The target is a MarR family transcriptional regulator from Pseudomonadota.

Target sequence: MDQDPLAFRLFNEIGIISQLSAAIMTRVLPHGLSMAQFGVLNHFVRLGGERTPAKLANAFQVTRGAMTNTLTRLEAQGFVSLRADPDDGRGKIVQITDAGRQAREDALAVLMHEVAKLDGKVNWADIEEMLPKLEALRKILDEERFKAD

Starting design, a 64-residue minibinder: SDDESEFNKISREIAEDFYEEYKKYAKEKGIKVDKSAAILEALLFLAFLNLKKAFEEEEEESKK

Predicted starting complex, target first:
């Protein structure tokens, strides 16, 4: 059997770990929240205020269709509200509700609990060594993304 | 470019927000902030690197 090049092995492991982390988070998120939905709720809690779907789509770098779909699901659960934009007759304004703030808090509590299960299984010294190297690689790739476009 | 990618910024913000909330929780409970919170911050960052894909998958499911 041929051995994959080191670079392919590294990026394959990163991809697998990312998918596993996402799968774990999706499995434990309460209220049937998806990662996309949680991301939107957290964004509102962090920044406050109201947003348009267009501004949200731009911030998350997704299509307006994808963002509108996620917002419609959040509205159906009562976690955000949409209303007509008084300054743009065809536009909408999105605001997080009290229930949405609570759902975000519930999600954080569950995530804290899940990490407690991992405590003692992951070597902290290994994490300390890996984190800055991963950040450096991310910055390189982020910079090259702009050059490639 | 002067600014970091908006995509990576959102993912980092989620991980940082969790870490800040954990610090508040630990303070309220009289628990020392430990390295397990930093492990979660790293795992959340990695999980949310695929956030764009998560939106796309959710949209595709809605079409079925």
């Amino acid at each position: 059997m041929d051995q994959d090049p080191l670079a392919f092995r590294l990026f394959n492991e990163i991809g697998i770990i990312s998918q596993l982390s996402a799968a774990i988070m999706t499995r434990v998120l309460p209220h049937g929240l998806s990662m996309a939905q949680f991301g939107v709720l957290n964004h509102f809690v962090r920044l406050g205020g109201e947003r348009t779907p267009a501004k949200l789509a731009n911030a998350f770098q997704v299509t307006r269709g994808a963002m509108t779909n996620t917002l419609t699901r959040l509205e159906a659960q009562g976690f955000v509200s949409l209303r007509a934009d008084p300054d743009d007759g065809r536009g909408k304004i999105v605001q997080i509700t009290d229930a949405g703030r609570q759902a975000r808090e519930d999600a954080l509590a569950v995530l804290m609990h899940e990490v407690a299960k991992l405590d003692g299984k992951v070597n902290w010294a290994d994490i300390e060594e890996m984190l800055p190297k991963l950040e450096a690689l991310r910055k390189i790739l982020d910079e090259e993304r702009f050059k490639a476009d | 470019s002067d600014d970091e990618s908006e995509f990576n910024k959102i993912s980092r913000e989620i991980a940082e927000d969790f870490y800040e909330e954990y610090k508040k929780y630990a303070k309220e409970k009289g628990i020392k902030v430990d390295k397990s919170a930093a492990i979660l911050e790293a795992l959340l960052f990695l999980a949310f690197l695929n956030l764009k894909k998560a939106f796309e998958e959710e949209e595709e499911e809605s079409k079925k």

All structures and binding outcomes here are computed predictions, untested by experiment.

## Round 1

Consider F7L/K52E/F55L/E58K. Does it raise, lower or preserve predicted binding?

Result: It lowers it, leaving no reliable pose. In the starting design, F55 on the binder's second helix packs against a largely nonpolar target patch that includes V40, F60, V62 and M67. Binder E58 hydrogen-bonds to target S34, Q37 and T70 and forms a salt bridge with R73. Leucine may underfill the patch, and lysine may repel R73, though neither is tested alone. The starting design remains the working design.

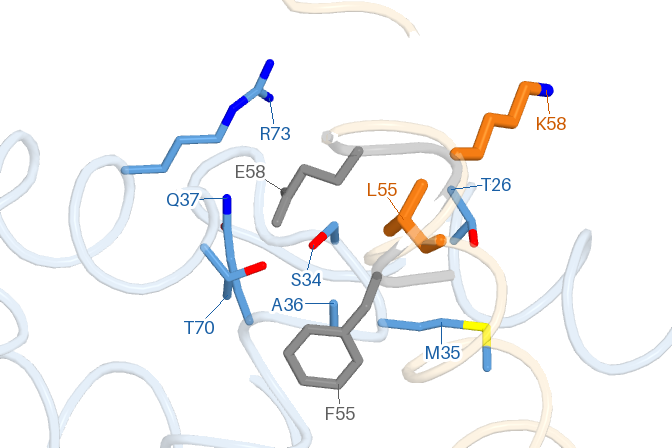
F55L/E58K near target S34, A36, Q37, T70 and R73, with the variant laid onto the earlier pose, old side chains gray, new ones orange and target residues blue. Throughout, dashed lines are the polar contacts of just the one model drawn; the text goes by what most predictions agree on, which may be fewer bonds.

## Round 2

Is S1R/N8R/R12D/E61Y predicted to gain affinity?

Result: No, predicted affinity falls, and the binder's placement becomes uncertain. R12D looks helpful, since binder R12 sits near the like-charged target R138, but the target's acidic D142 is also nearby. Binder S1 rests on target F146, while N8 and E61 make little contact. These contacts do not explain the loss, and the set is dropped.

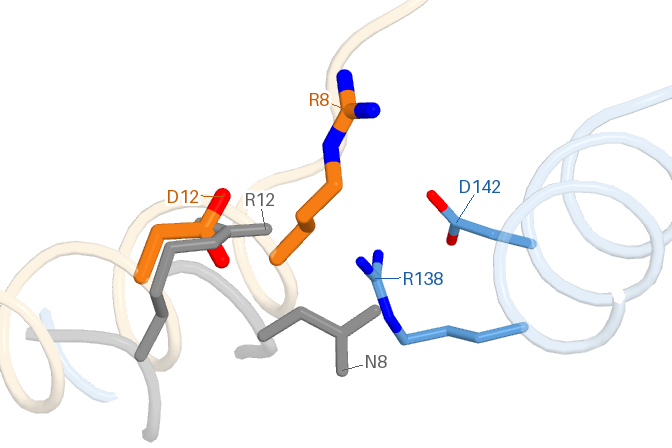
N8R/R12D beside target R138 and D142.

## Round 3

Would S1M/K52P bind any differently from the working design in the model?

Result: No, predicted binding is essentially the same. Binder M1 loses the contact with target F146, and P52 only grazes target F60 and V62, where lysine packed against V62. Neither original contact seems essential, and even a helix-straining proline is tolerated here. The working design is unchanged.

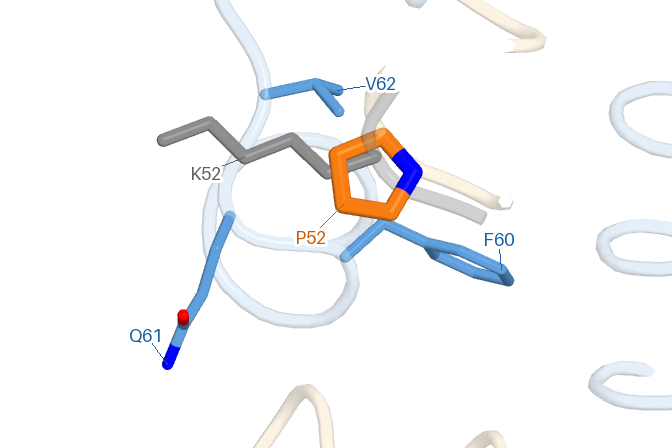
K52P beside target F60, Q61 and V62.

## Round 4

Can A47H/F48G be regarded as beneficial for predicted engagement of the target?

Result: No, it is predicted to be detrimental, and no dependable pose emerges. In the binder's second helix, A47 lies against target S21, and F48 against target M35 and F38. Histidine may crowd the first site, while glycine strips nonpolar packing from the second. Neither is kept.

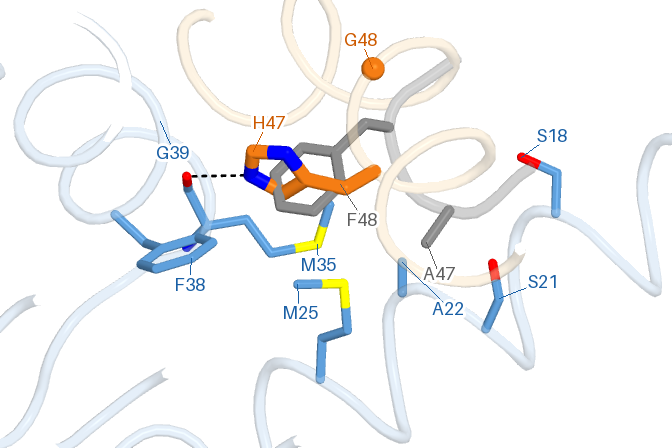
A47H/F48G among target S21, M25, M35 and F38.

## Round 5

Sort L40G/F45Y by prediction: stronger binder, weaker binder or no change?

Result: A much stronger predicted binder, and the new working design. Binder L40 packed against target V115, which glycine hardly reaches, and position 45 has no steady contact as either residue. Elsewhere, binder Y22, L46 and A47 gain packing on target V115, S21 and M25 respectively, although binder F18 leaves target L108 and L46 loses a backbone hydrogen bond to target S18. Removing leucine may let the helices settle differently, but the two substitutions cannot be separated.

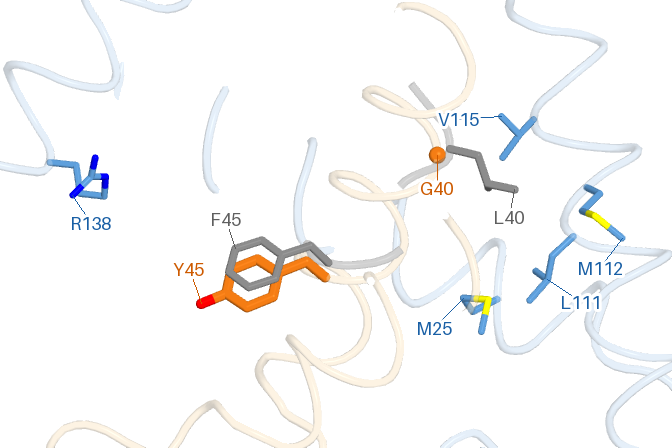
L40G/F45Y with target M25, L111, M112, V115 and R138.

## Round 6

Consider L46Y/A47V. Does predicted binding rise, fall or hold?

Result: It falls. Binder Y46 hydrogen-bonds to the backbone of target I14 but gives up leucine's packing on I17 and S21. Binder V47 adds target A22 and M35 to alanine's contacts. Touching more residues need not mean fitting better, and the extra bulk may strain this helix-to-helix contact. The pair is discarded.

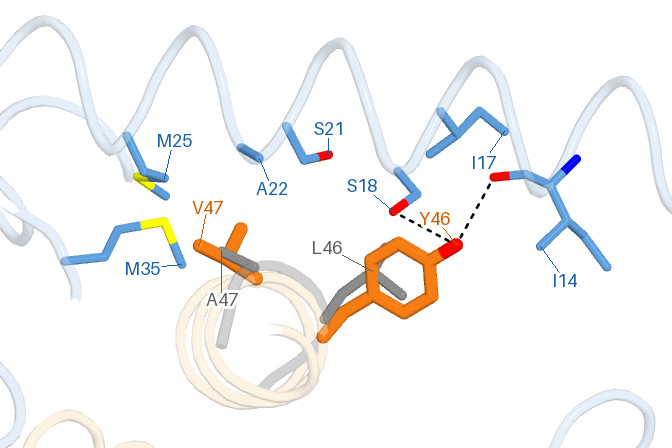
L46Y/A47V against target I14, I17, S18, S21, A22 and M25.

## Round 7

Does D17M/A47I bring a predicted gain of affinity?

Result: No, predicted affinity drops sharply, with no trustworthy pose. D17, on the binder's first helix, hydrogen-bonds to target N42 and pairs with R46, roles that methionine cannot readily fill. Isoleucine also adds bulk where binder A47 meets target S21 and M25. Either could be responsible, and neither is retained.

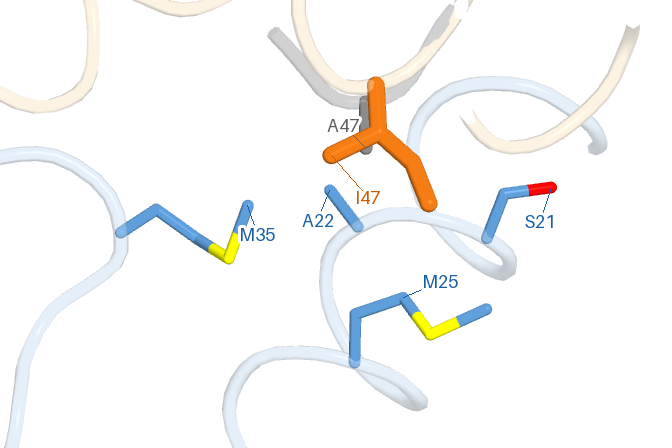
A47I facing target S21, A22, M25 and M35.

## Round 8

Would L44S/A47L change how the binder is predicted to hold the target?

Result: Yes, it is predicted to bind far more weakly, without a well-defined pose. Serine puts a polar group where binder L44 brushes the nonpolar target L111. Leucine again enlarges binder position 47, and the repeated losses suggest limited room there, though each involves another substitution. The working design stands.

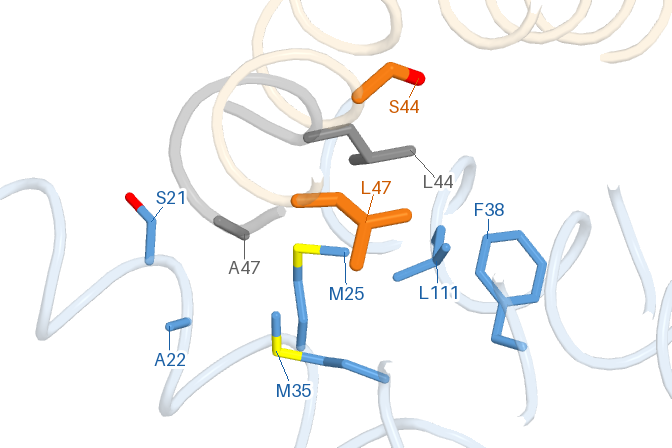
L44S/A47L near target S21, M25, M35 and L111.

## Round 9

Can E16D/D17N/F18I/A54L be expected to benefit engagement?

Result: No, it is predicted to be highly detrimental, and the pose is unresolved. Binder E16 and D17 both form salt bridges with target R46, and the substitutions shorten one and neutralize the other. Binder F18 also gives up the ring that covers target L111, M112 and V115, while A54 grows beside target M35 and A36. Several supports probably weaken together, and the set is dropped.

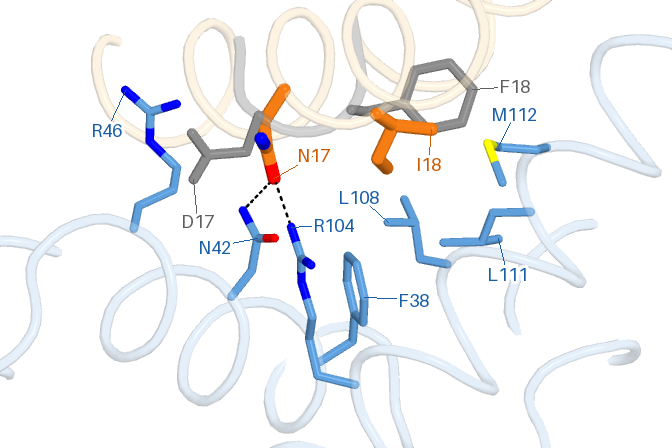
D17N/F18I with target N42, R46, L108, L111 and M112.

## Round 10

Where does the prediction place I14L/S36G/G40A/E59D: stronger, weaker or unchanged?

Result: A much weaker predicted binder, which the model cannot place with confidence. In the working design, I14 packs on target N42, S36 on D119, and E59 on A66 and N69, while G40 skims V115. Small changes in shape may add up, but the contacts single out no cause. None is carried forward.

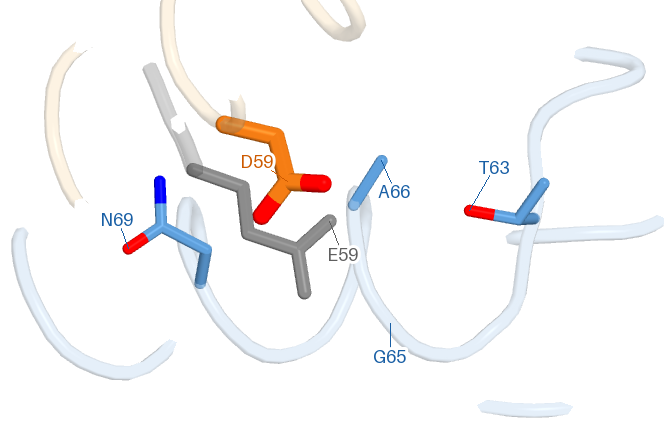
E59D beside target G65, A66 and N69.

## Round 11

Consider D17E/Y25W. Is predicted binding raised, lowered or preserved?

Result: It is greatly lowered, and no credible pose remains. Glutamate keeps the charge of binder D17, but its extra length may spoil the joint contact with target N42 and R46. Tryptophan could also be too large where binder Y25 meets target M112. Both original residues stay.

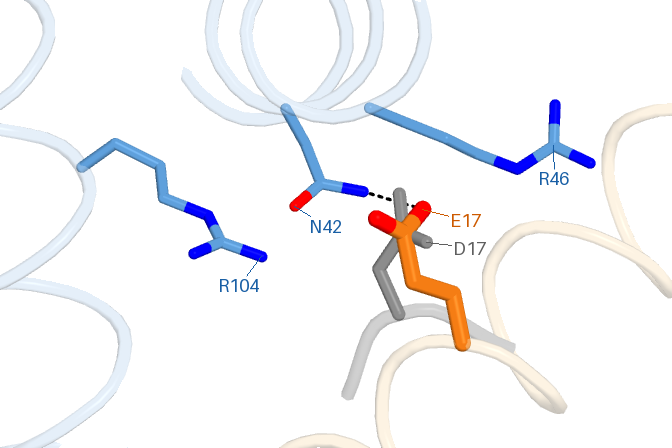
D17E near target N42, R46 and R104.

## Round 12

Does F7A/E59A count as a predicted gain of affinity?

Result: No, predicted affinity is reduced. Binder position 7 only grazes target Q61 before and after, while A59 keeps target N69 but loses A66. Elsewhere, binder S36 gains a hydrogen bond to target D119, and L46 slips off target S21. Thinner packing may explain the decline, and the pair is set aside.

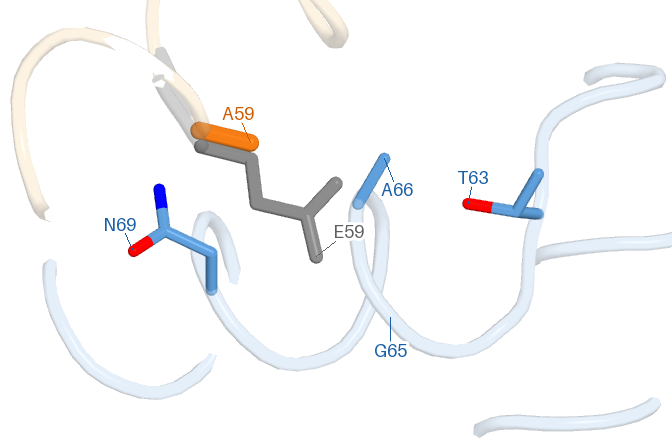
E59A beside target G65, A66 and N69.

## Round 13

Would I10E/S36H differ from the working design in predicted binding?

Result: Yes, it is predicted to bind much more weakly, with an uncertain pose. Binder I10 packs on target A59 and F60, a nonpolar surface where a charge is probably costly. Histidine brings a polar ring to binder position 36, beside target D119, with an effect that is not isolated. Neither is adopted.

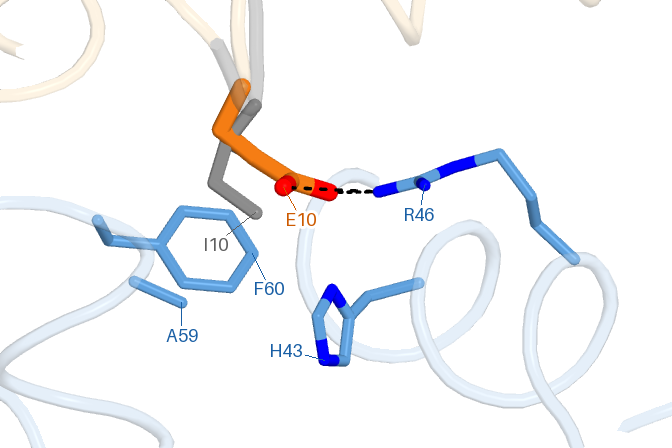
I10E among target H43, R46, A59 and F60.

## Round 14

Can E58K/E61L be considered beneficial in the model?

Result: No, it is predicted to be very detrimental, and no convincing pose is found. Binder E61 has only slight contact with target R73, so E58K is the likelier cause. As in round 1, it replaces an acceptor of hydrogen bonds from target S34, Q37 and T70 with a positive charge near R73. The working design is retained.

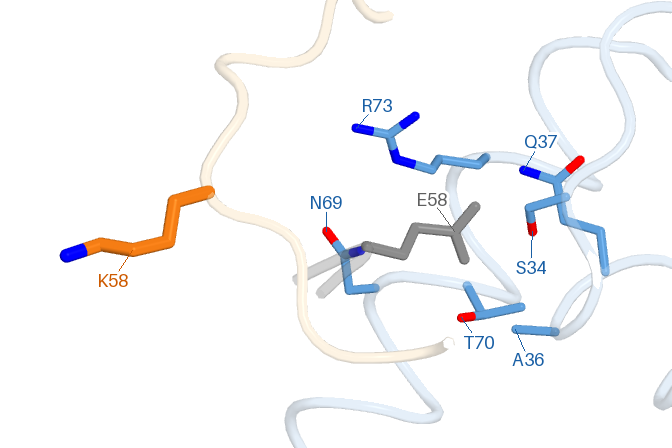
E58K near target S34, Q37, T70 and R73, with the variant laid onto the earlier pose.

## Round 15

Sort E21A/S36L/L44I/E58D by prediction: stronger, weaker or no change?

Result: A stronger predicted binder, and the new working design. Binder A21 removes a like charge near target E105. Binder L36 reaches the nonpolar target V115, A116 and L118 as well as D119, and I44 packs more fully on target L111. Binder D58 loses target Q37 but keeps hydrogen bonds to S34 and T70 and forms a salt bridge with R73. Less repulsion and better nonpolar coverage plausibly contribute, though no substitution can take sole credit.

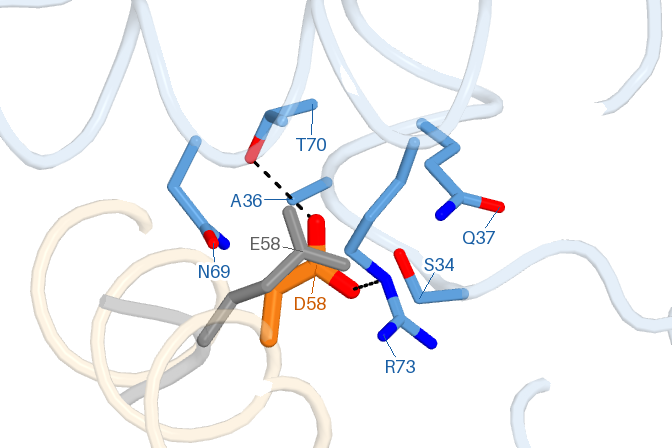
E58D with target S34, A36, Q37, T70 and R73.

## Round 16

Consider I14H/A38Y/I44L/Y45D. Does it raise, lower or preserve modelled binding?

Result: It lowers it steeply, and the pose becomes unreliable. Histidine adds a polar ring where binder I14 lightly touches target F38, G39 and N42, and I44L may loosen packing on target L111. Binder A38 and Y45 have no steady target contact, so their replacements might disturb the binder's own fold. All are discarded.

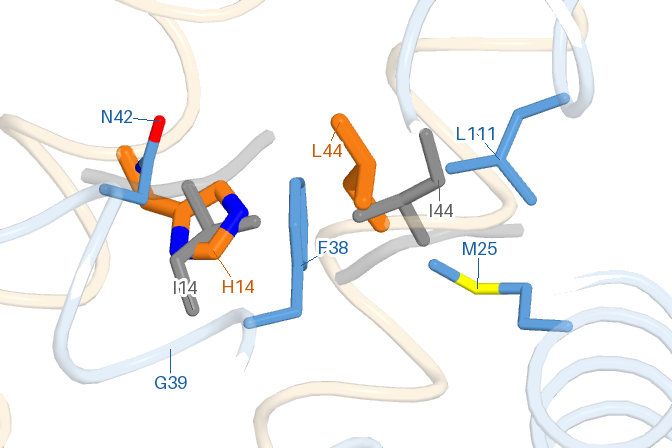
I14H/I44L near target M25, F38, N42 and L111.

## Round 17

Is I39L/F48M a predicted gain-of-affinity pair?

Result: Yes, predicted affinity improves, and both are kept. Binder L39 packs on target W124 as isoleucine did, while M48 retains target M25 and M35 but loses F38. Elsewhere, binder K35 gains a salt bridge with target E128, and binder N50 hydrogen-bonds to target S18 and packs on A22. Flexible methionine may ease the fit, though it is not tested alone.

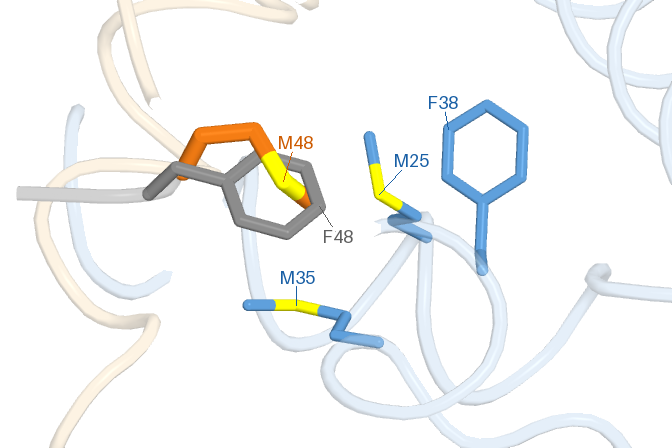
F48M against target M25, M35 and F38.

## What the predictions favor

The best design carries E21A/S36L/I39L/L40G/L44I/F45Y/F48M/E58D. It is predicted to bind far better than the starting design, with a confidently modelled interface.

Final sequence: SDDESEFNKISREIAEDFYEAYKKYAKEKGIKVDKLAALGEALIYLAMLNLKKAFEEDEEESKK

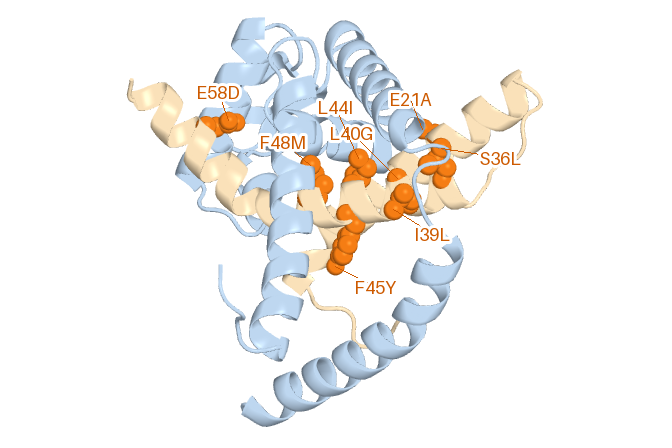
The whole final complex, with the target pale blue, the binder pale orange and side chains that differ from the start as orange spheres.

The predictions favor nonpolar coverage from both binder helices. On the first, I10 meets target F60, and F18 spans target L108, L111, M112 and V115. On the second, L36 covers target V115 and L118, L39 meets W124, I44 and M48 share M25, and F55 fills the patch around V40, F60 and M67. Small residues appear to suit binder positions 40 and 47.

Polar contacts favor acids at binder positions 16 and 17 for target R46, with aspartate at 17 also reaching target N42. An acid at binder position 58 suits target S34, T70 and R73, while binder K35 pairs with target E128 and N50 with S18.

The predictions disfavor enlarging binder A47, replacing D17, putting a positive charge at 58 or adding polar groups at 10 and 44. Because every round combines substitutions, these preferences remain inferences.